The target is a thioredoxin family protein from Ectobacillus. Its site combines a helical face bearing an exposed tyrosine with neighboring loops that offer a tryptophan, isoleucines and small hydroxyl side chains.

Target sequence: MAIVNATDESFSDSVQDGFVLVGFWAPWSRASHMTETVLKELDEQWGDRLRVVRVNVDRCQAVAYQLGITSIPTWVLFKEGNPFKHITDSQPKSFLDNILQKHI

Starting minibinder, 92 residues: QINFKKLKKNKEGYDLNMLIIRIATSLDEVIDYSGLSDDGKKELRKYRIELIEKKWLERGGKEVDEEEEEEIEKEVEEEVEEKKEEIKKEEQ

The two are predicted to dock like this:
């Protein structure tokens, strides 16, 4: 499993190439803990077509601020270093699969 | 393109955003299970954020302790419930 847990310092490098799905979470938010399982499953399904990254908002406050993250879980899709889709509600993996199929 | 390599220190902005994240996340079920249209939910999510910022500014626009955060959360929840009912009425 190759889920990257980004920091404020490593985030840019983590999202700069190809398609990247980022899951925002925190230890204090039970609903956001599912991001790990969903990302592991998507990583297995999409392989080299998708890089998966997790961001703990407590540890990456600057990234969360710059991306306008105002609740968790939130998913953000990146293409070539540019965010292009925010998914702000808790969503099942099948919803994310549908979005990924439309863009990747 | 957002330049994540040039992230400036912005303690007040980060403190407010973290307060928004914590309180807004605690109220997600109120909005998610509200029965409102997608547009109504968008309106309520925006209102919630604006309200959190207002309460934070009323307390000096600085880092708040746990007691202050709990007071803000309770006030925000009450006003969000009221706003939800207003929007429901408009959507009849």
């Amino acid at each position: 499993m190759a889920i990257v847990n980004a920091t404020d310092e490593s985030f840019s490098d983590s999202v700069q190439d190809g398609f990247v799905l980022v899951g925002f979470w925190a230890p204090w938010s039970r609903a956001s803990h599912m991001t790990e399982t969903v990302l592991k499953e998507l990583d297995e399904q999409w392989g080299d077509r998708l890089r998966v990254v997790r961001v703990n908002v407590d540890r990456c406050q600057a990234v969360a601020y710059q991306l306008g993250i105002t609740s968790i879980p939130t998913w953000v899709l990146f293409k070539e270093g540019n965010p292009f889709k925010h998914i702000t509600d808790s969503q099942p993996k099948s919803f994310l699969d549908n979005i990924l199929q439309k863009h990747i | 393109q957002i330049n994540f390599k040039k992230l400036k220190k912005n303690k007040e902005g980060y403190d407010l955003n973290m307060l928004i994240i914590r309180i807004a996340t605690s109220l997600d079920e109120v909005i998610d299970y509200s029965g409102l249209s997608d547009d109504g939910k968008k309106e309520l999510r925006k209102y919630r954020i604006e309200l959190i910022e207002k309460k934070w500014l009323e307390r000096g626009g600085k880092e708040v302790d746990e007691e202050e955060e709990e007071e803000i959360e309770k006030e925000v929840e009450e006003e969000v419930e009221e706003k939800k009912e207003e929007i429901k009425k408009e959507e009849q």

The binder lays its N-terminal loop against target Phe11, Ser12, Gln66 and Leu67. Its first helix runs from target Tyr65 toward Trp28 and the Ile69 to Ile72 loop, while its second reaches target Thr70 and Asp89. All structures and effects on binding described here are computed, not measured. Each design is made from the best so far, the incumbent, and compared with it.

Q1E+K5R+L7G+T25W is predicted to weaken binding greatly. The model no longer places the binder reliably, so only the old contacts offer clues. Binder Leu7 lay against target Asp8, Ala62 and Gln66, and Thr25 fitted against target Trp28 while hydrogen bonding to the Ile72 backbone. Glycine removes a packing side chain and tryptophan may crowd a snug site, but neither mutation is isolated.

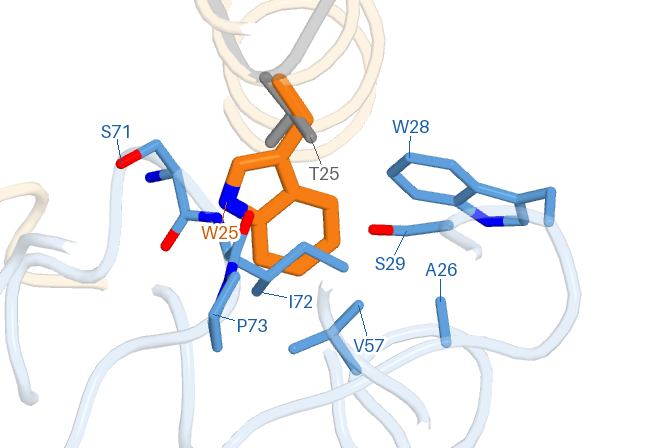
T25W is laid onto the earlier pose near target Trp28 and Ile72, with the old side chain gray, the new one orange and the target's residues blue. In every panel, a dashed line is a polar contact in that particular model; the text counts only contacts that most of the models share.

The binder with Y14I roughly matches the incumbent in predicted binding and is not kept. Isoleucine preserves the tyrosine's contacts with target Ala62 and Tyr65 and adds Gln61, suggesting that this first-helix position does not need an aromatic ring.

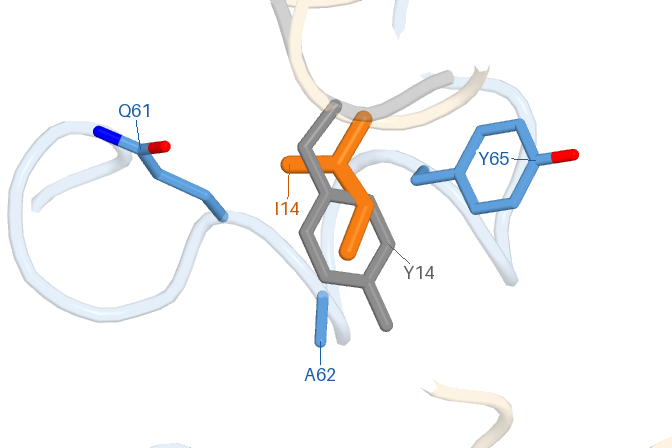
Y14I is shown beside target Gln61, Ala62 and Tyr65.

With A24G in place, the target is predicted to be engaged better, and this design becomes the incumbent. Alanine and glycine alike only graze target Thr70 and Ser71. However, binder Asp28, a helical turn away, gains a hydrogen bond to Ser71, while Gln1 loosens from target Asn82. Removing the methyl group may let the helix settle against the target loop, outweighing glycine's usual cost to helix stability.

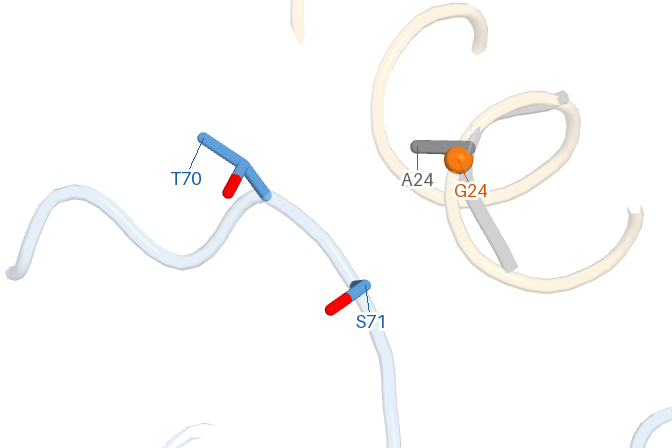
A24G is shown beside target Thr70 and Ser71.

For F4I+I20N+I21S+E29M, predicted binding deteriorates sharply, and no dependable arrangement of the complex emerges. Binder Ile21 had nestled among target Trp28, Val57, Ile69, Thr70 and Ile72, with Ile20 against Thr70. Making both polar plausibly spoils this largely hydrophobic patch, although the mutations at loop residue Phe4 and peripheral Glu29 may contribute.

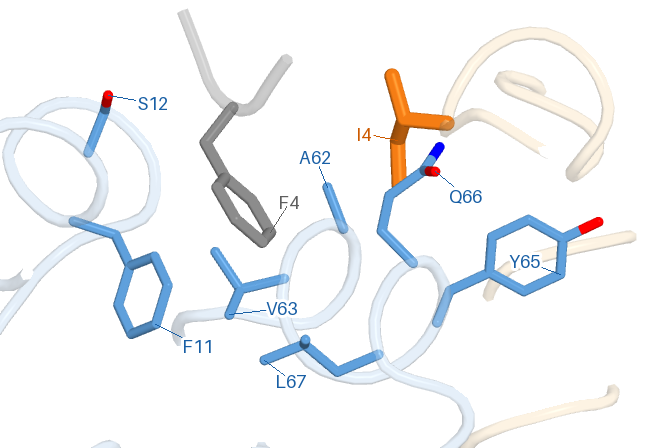
F4I is laid onto the earlier pose near target Phe11, Ser12, Val63 and Leu67.

In a word, the prediction for I49N is worse. On the binder's second helix, asparagine keeps the isoleucine's contact with target Thr70 and even adds a hydrogen bond to it. Yet binder Asp28 loses its bond to target Ser71, and binder Asp32 approaches the like-charged target Asp89. The local gain appears to cost more elsewhere.

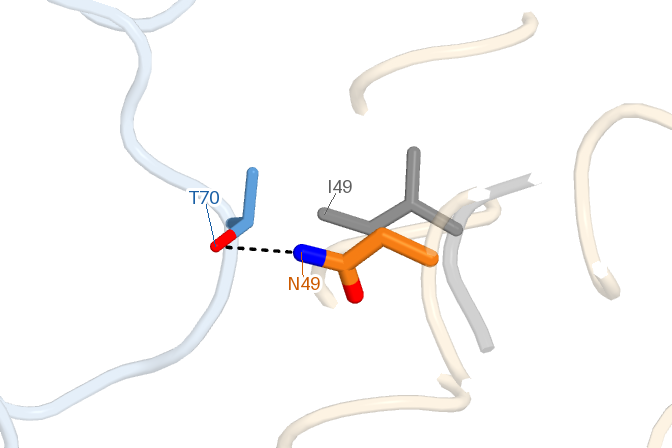
I49N is shown beside target Thr70.

With Q1N in place, predicted binding stays about level, and the incumbent stands. Either amide at the binder's N-terminus merely brushes target Asn82, so shortening the side chain has little to disturb.

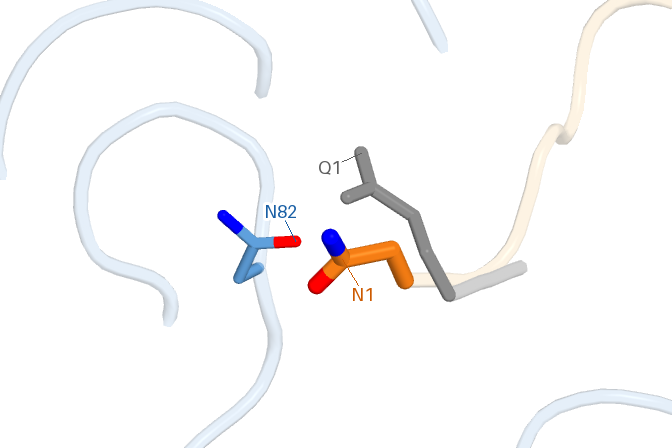
Q1N is shown beside target Asn82.

The computed effect of N17D+M18R+I20T+E29S is to weaken binding severely. Binder Asp17 still touches target Tyr65 but loses the asparagine's hydrogen bond to the Ile69 backbone, consistent with aspartate lacking a side-chain donor. Arg18 gives up the methionine's packing against target Val57 and Gln61. Thr20 retains target Thr70, Ser29 loses a faint contact with Ala31, and the binder loop slips from Asp8, Ala62 and Tyr65. The damage cannot be assigned to any one mutation.

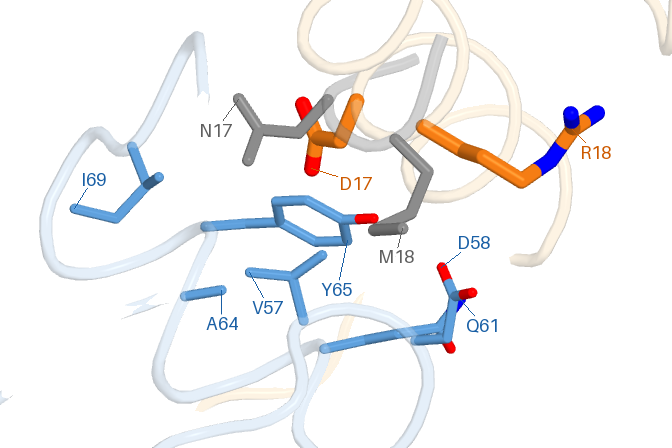
N17D+M18R is shown with target Val57, Gln61, Tyr65 and Ile69.

The binder with Y14L is expected to bind about as well as the incumbent, which stays. Leucine keeps target Tyr65 and trades Ala62 for Gln61. Binder Lys9 picks up Ala62, while Asn10 loses its hydrogen bond to Tyr65, so gains and losses may cancel.

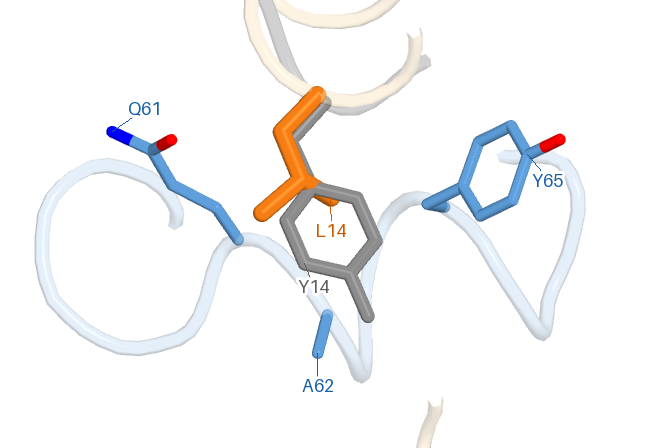
Y14L is shown beside target Gln61, Ala62 and Tyr65.

With F4I alone, the modelled target is engaged about as well as before, and the mutation is not retained. Isoleucine leaves the phenylalanine's site at target Phe11, Ser12, Val63 and Leu67 for Asp8, which binder Leu7 releases. Binder Ile2 now reaches Phe11, suggesting that the loop compensates by rearranging. F4I by itself therefore does not explain the earlier collapse of the design containing it.

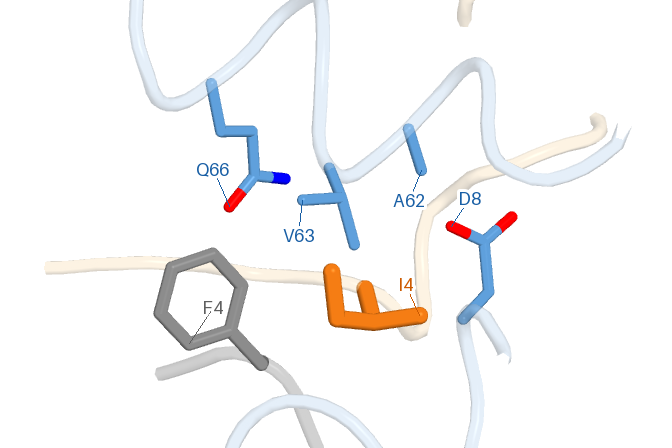
F4I is shown near target Asp8, Val63 and Gln66, with the old binder laid onto the new pose.

For I21V, predicted binding persists essentially unchanged, and Ile21 stays. The shorter valine loses target Val57 and Ile69 but holds Trp28, Thr70 and Ile72. A branched hydrophobic side chain covering these residues seems sufficient.

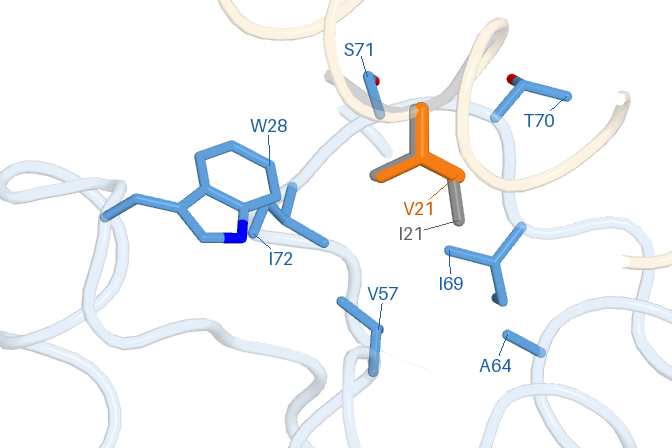
I21V is shown among target Trp28, Val57, Ile69, Thr70 and Ile72.

The computed verdict on R22L is far worse. Binder Arg22, on the first helix, rests against target Trp28, whereas with leucine the binder cannot be positioned with confidence. Arginine can lay its flat, charged end over an indole ring, and losing such a cation-pi interaction could explain why a hydrophobic replacement serves so poorly.

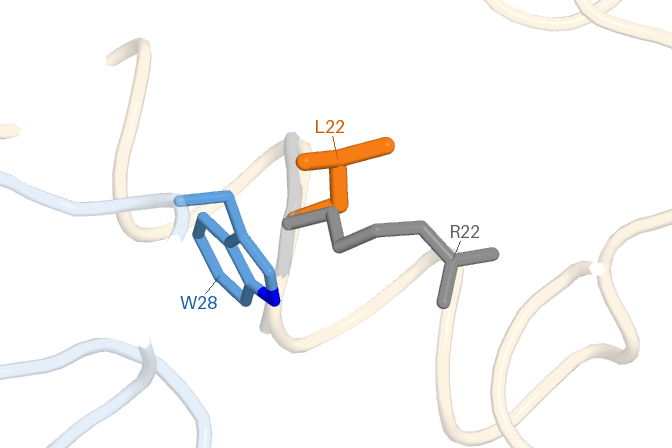
R22L is shown beside target Trp28.

With G24E in place, predicted binding falls. Glutamate, like glycine, hardly reaches target Thr70 and Ser71, but the hydrogen bond from binder Asp28 to Ser71 disappears. That bond was also absent with alanine, supporting the inference that position 24 is best left without a side chain.

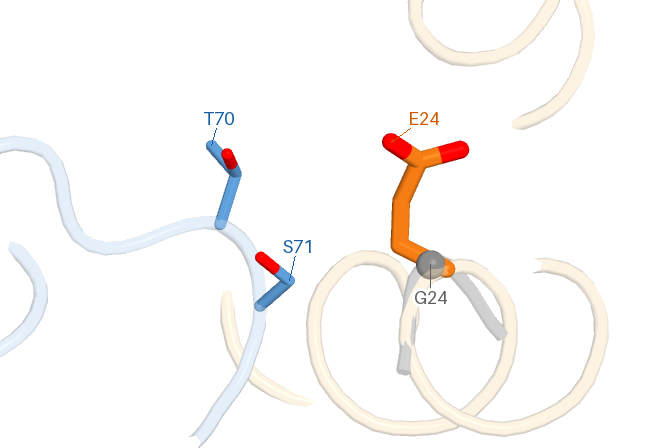
G24E is shown beside target Thr70 and Ser71.

N10D+Y14Q+G24S+I49S is predicted to weaken binding. Binder Asp10 keeps the hydrogen bond to target Tyr65, and Gln14 covers Ala62 and Tyr65 while adding Gln61. Ser24 restores a side chain beside the target loop, and Ser49 loses Thr70 altogether. These serines are plausible culprits, but the binder loop also shifts, shedding Phe4 and Leu7 contacts as Lys8 forms a salt bridge with target Glu9.

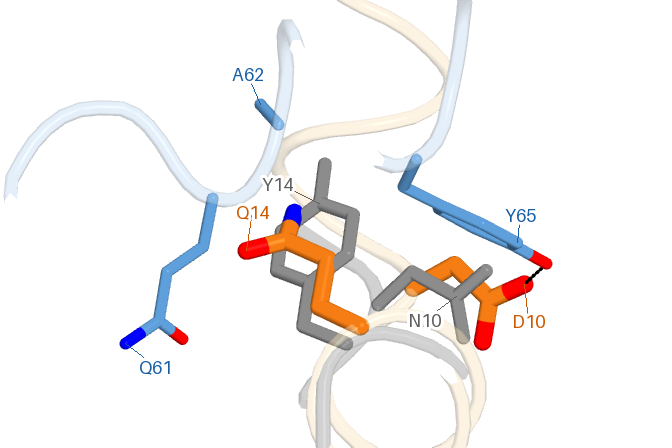
N10D+Y14Q is shown with target Gln61, Ala62 and Tyr65.

The binder with F4M+Y14N+I20V+I21T underperforms the incumbent in the prediction. Met4 retains most of the phenylalanine's contacts, and Val20 still meets target Thr70. Asn14, however, leaves target Ala62 and Tyr65 for Gln61, and Thr21 gives up Trp28, Val57 and Ile72 while hydrogen bonding to the Ile69 backbone. New polar contacts apparently fail to repay the lost hydrophobic packing.

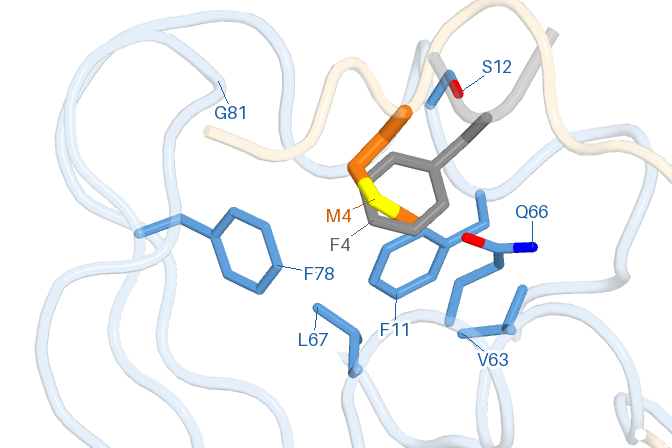
F4M is shown near target Phe11, Ser12 and Leu67.

With N10D+Y14L+N17T+D28N in place, the target is predicted to be engaged better, and all these mutations pass into the new incumbent. Binder Asp10 adds packing to its hydrogen bond with target Tyr65, and Leu14 spans Gln61, Ala62 and Tyr65. Thr17 keeps Tyr65 and exchanges the Ile69 backbone bond for contact with Ala64, while Asn28 preserves the bond to Ser71. In the binder loop, Lys8 now lies against target Tyr65 and makes a backbone hydrogen bond with Gln66, and Lys9 reaches Ala62. Fuller enclosure of Tyr65 may explain the gain, but no single mutation earns the credit, and Y14L alone was neutral.

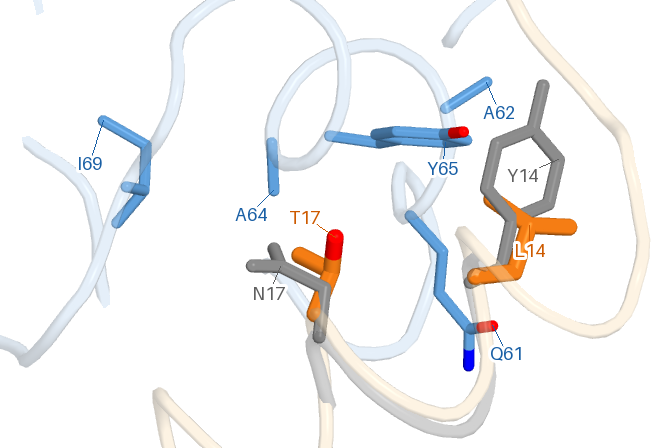
Y14L+N17T is shown with target Gln61, Ala62, Ala64 and Tyr65.

For L7F+G13A+M18F+I49F, expected binding deteriorates greatly. Binder Phe7 trades target Asp8 for Tyr65, Ala13 also presses on Tyr65, Phe18 moves from Val57 to Asp58, and Phe49 keeps Thr70. Binder Lys8 loses its hold on Tyr65 and Gln66, and Ile2 leaves Gln66. Every mutation adds bulk, and together they may crowd the loop out of position.

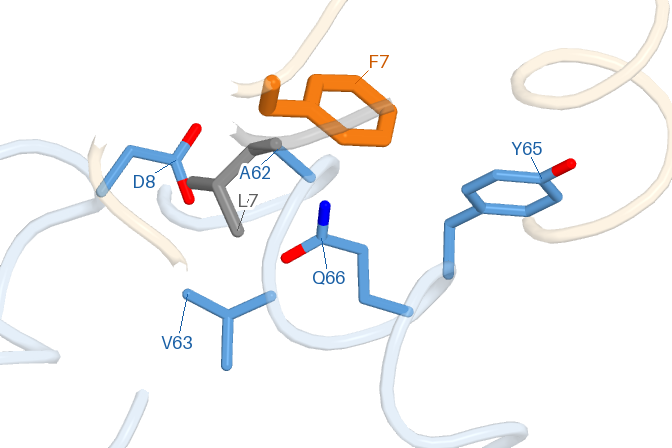
L7F is shown near target Asp8, Ala62, Tyr65 and Gln66.

Summed up in a word, the prediction for L14Q+D15L+T17S+N28D is worse. Binder Gln14 and Asp28 keep their predecessors' partners, and position 15 makes no lasting contact either way. Ser17, lacking threonine's methyl group, loses target Ala64, and binder Lys8 and Lys9 release the target helix. Thinner nonpolar packing around Tyr65 is a possible cause.

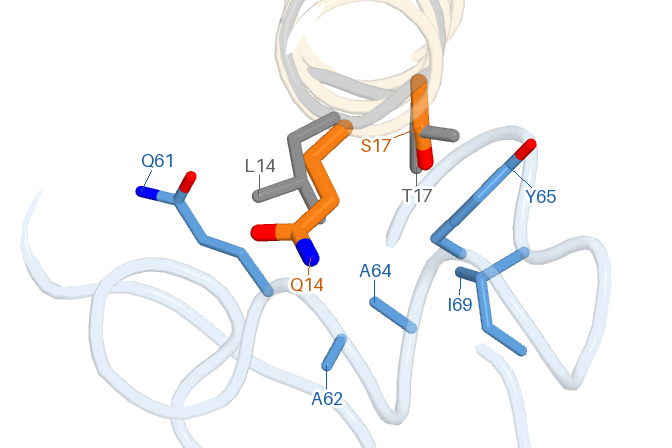
L14Q+T17S is shown with target Gln61, Ala62, Ala64 and Tyr65.

With F4S+L14Y+T17W+R22F in place, predicted binding falls steeply. Binder Ser4 abandons the patch around target Phe11, Leu67 and Phe78, and neighboring Ile2 and Leu7 lose contacts too. Tyr14 retains target Ala62 and Tyr65, while Trp17 extends to Gly68, Ile69 and Thr70. Phe22 still touches target Trp28 but lacks arginine's charge. The loosened loop and altered Trp28 partner may both matter, despite the broad reach of Trp17.

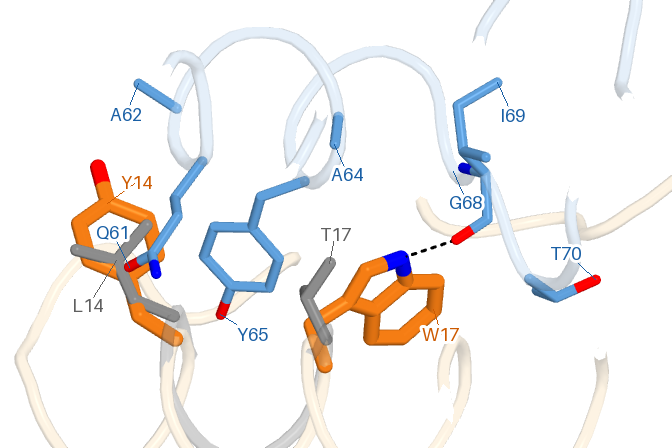
L14Y+T17W is shown with target Ala62, Tyr65, Gly68, Ile69 and Thr70.

The best design overall carries N10D+Y14L+N17T+A24G+D28N and is predicted to bind far better than the starting binder.

Final sequence: QINFKKLKKDKEGLDLTMLIIRIGTSLNEVIDYSGLSDDGKKELRKYRIELIEKKWLERGGKEVDEEEEEEIEKEVEEEVEEKKEEIKKEEQ

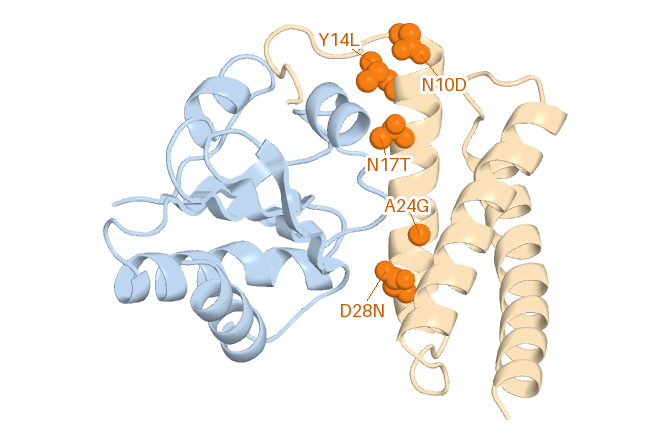
The final complex shows the target in pale blue and the binder in pale orange, with side chains that differ from the start as orange spheres.

The predictions favor a binder helix fitted closely to target Trp28 and the Ile69 to Ile72 loop. On the binder, this means arginine at 22, isoleucine or valine at 21, glycine at 24, and asparagine or aspartate at 28 to hydrogen bond with target Ser71. Isoleucine at 49 suits target Thr70 better than asparagine does. Binder Met18, Ile20 and Thr25 seem worth keeping, though they were changed only alongside other positions, and the salt bridge from Arg45 to target Asp89 is untested.

Around target Tyr65, the predictions favor binder Asp10, Leu14 and Thr17 as a group, with room for the loop bearing Leu7, Lys8 and Lys9. Position 14 accepts several hydrophobic side chains, and position 4 accepts phenylalanine or isoleucine. The predictions argue against leucine at 22 and a side chain at 24 and, less certainly, against small polar residues at 4 or 21 and added bulk at several interface positions at once.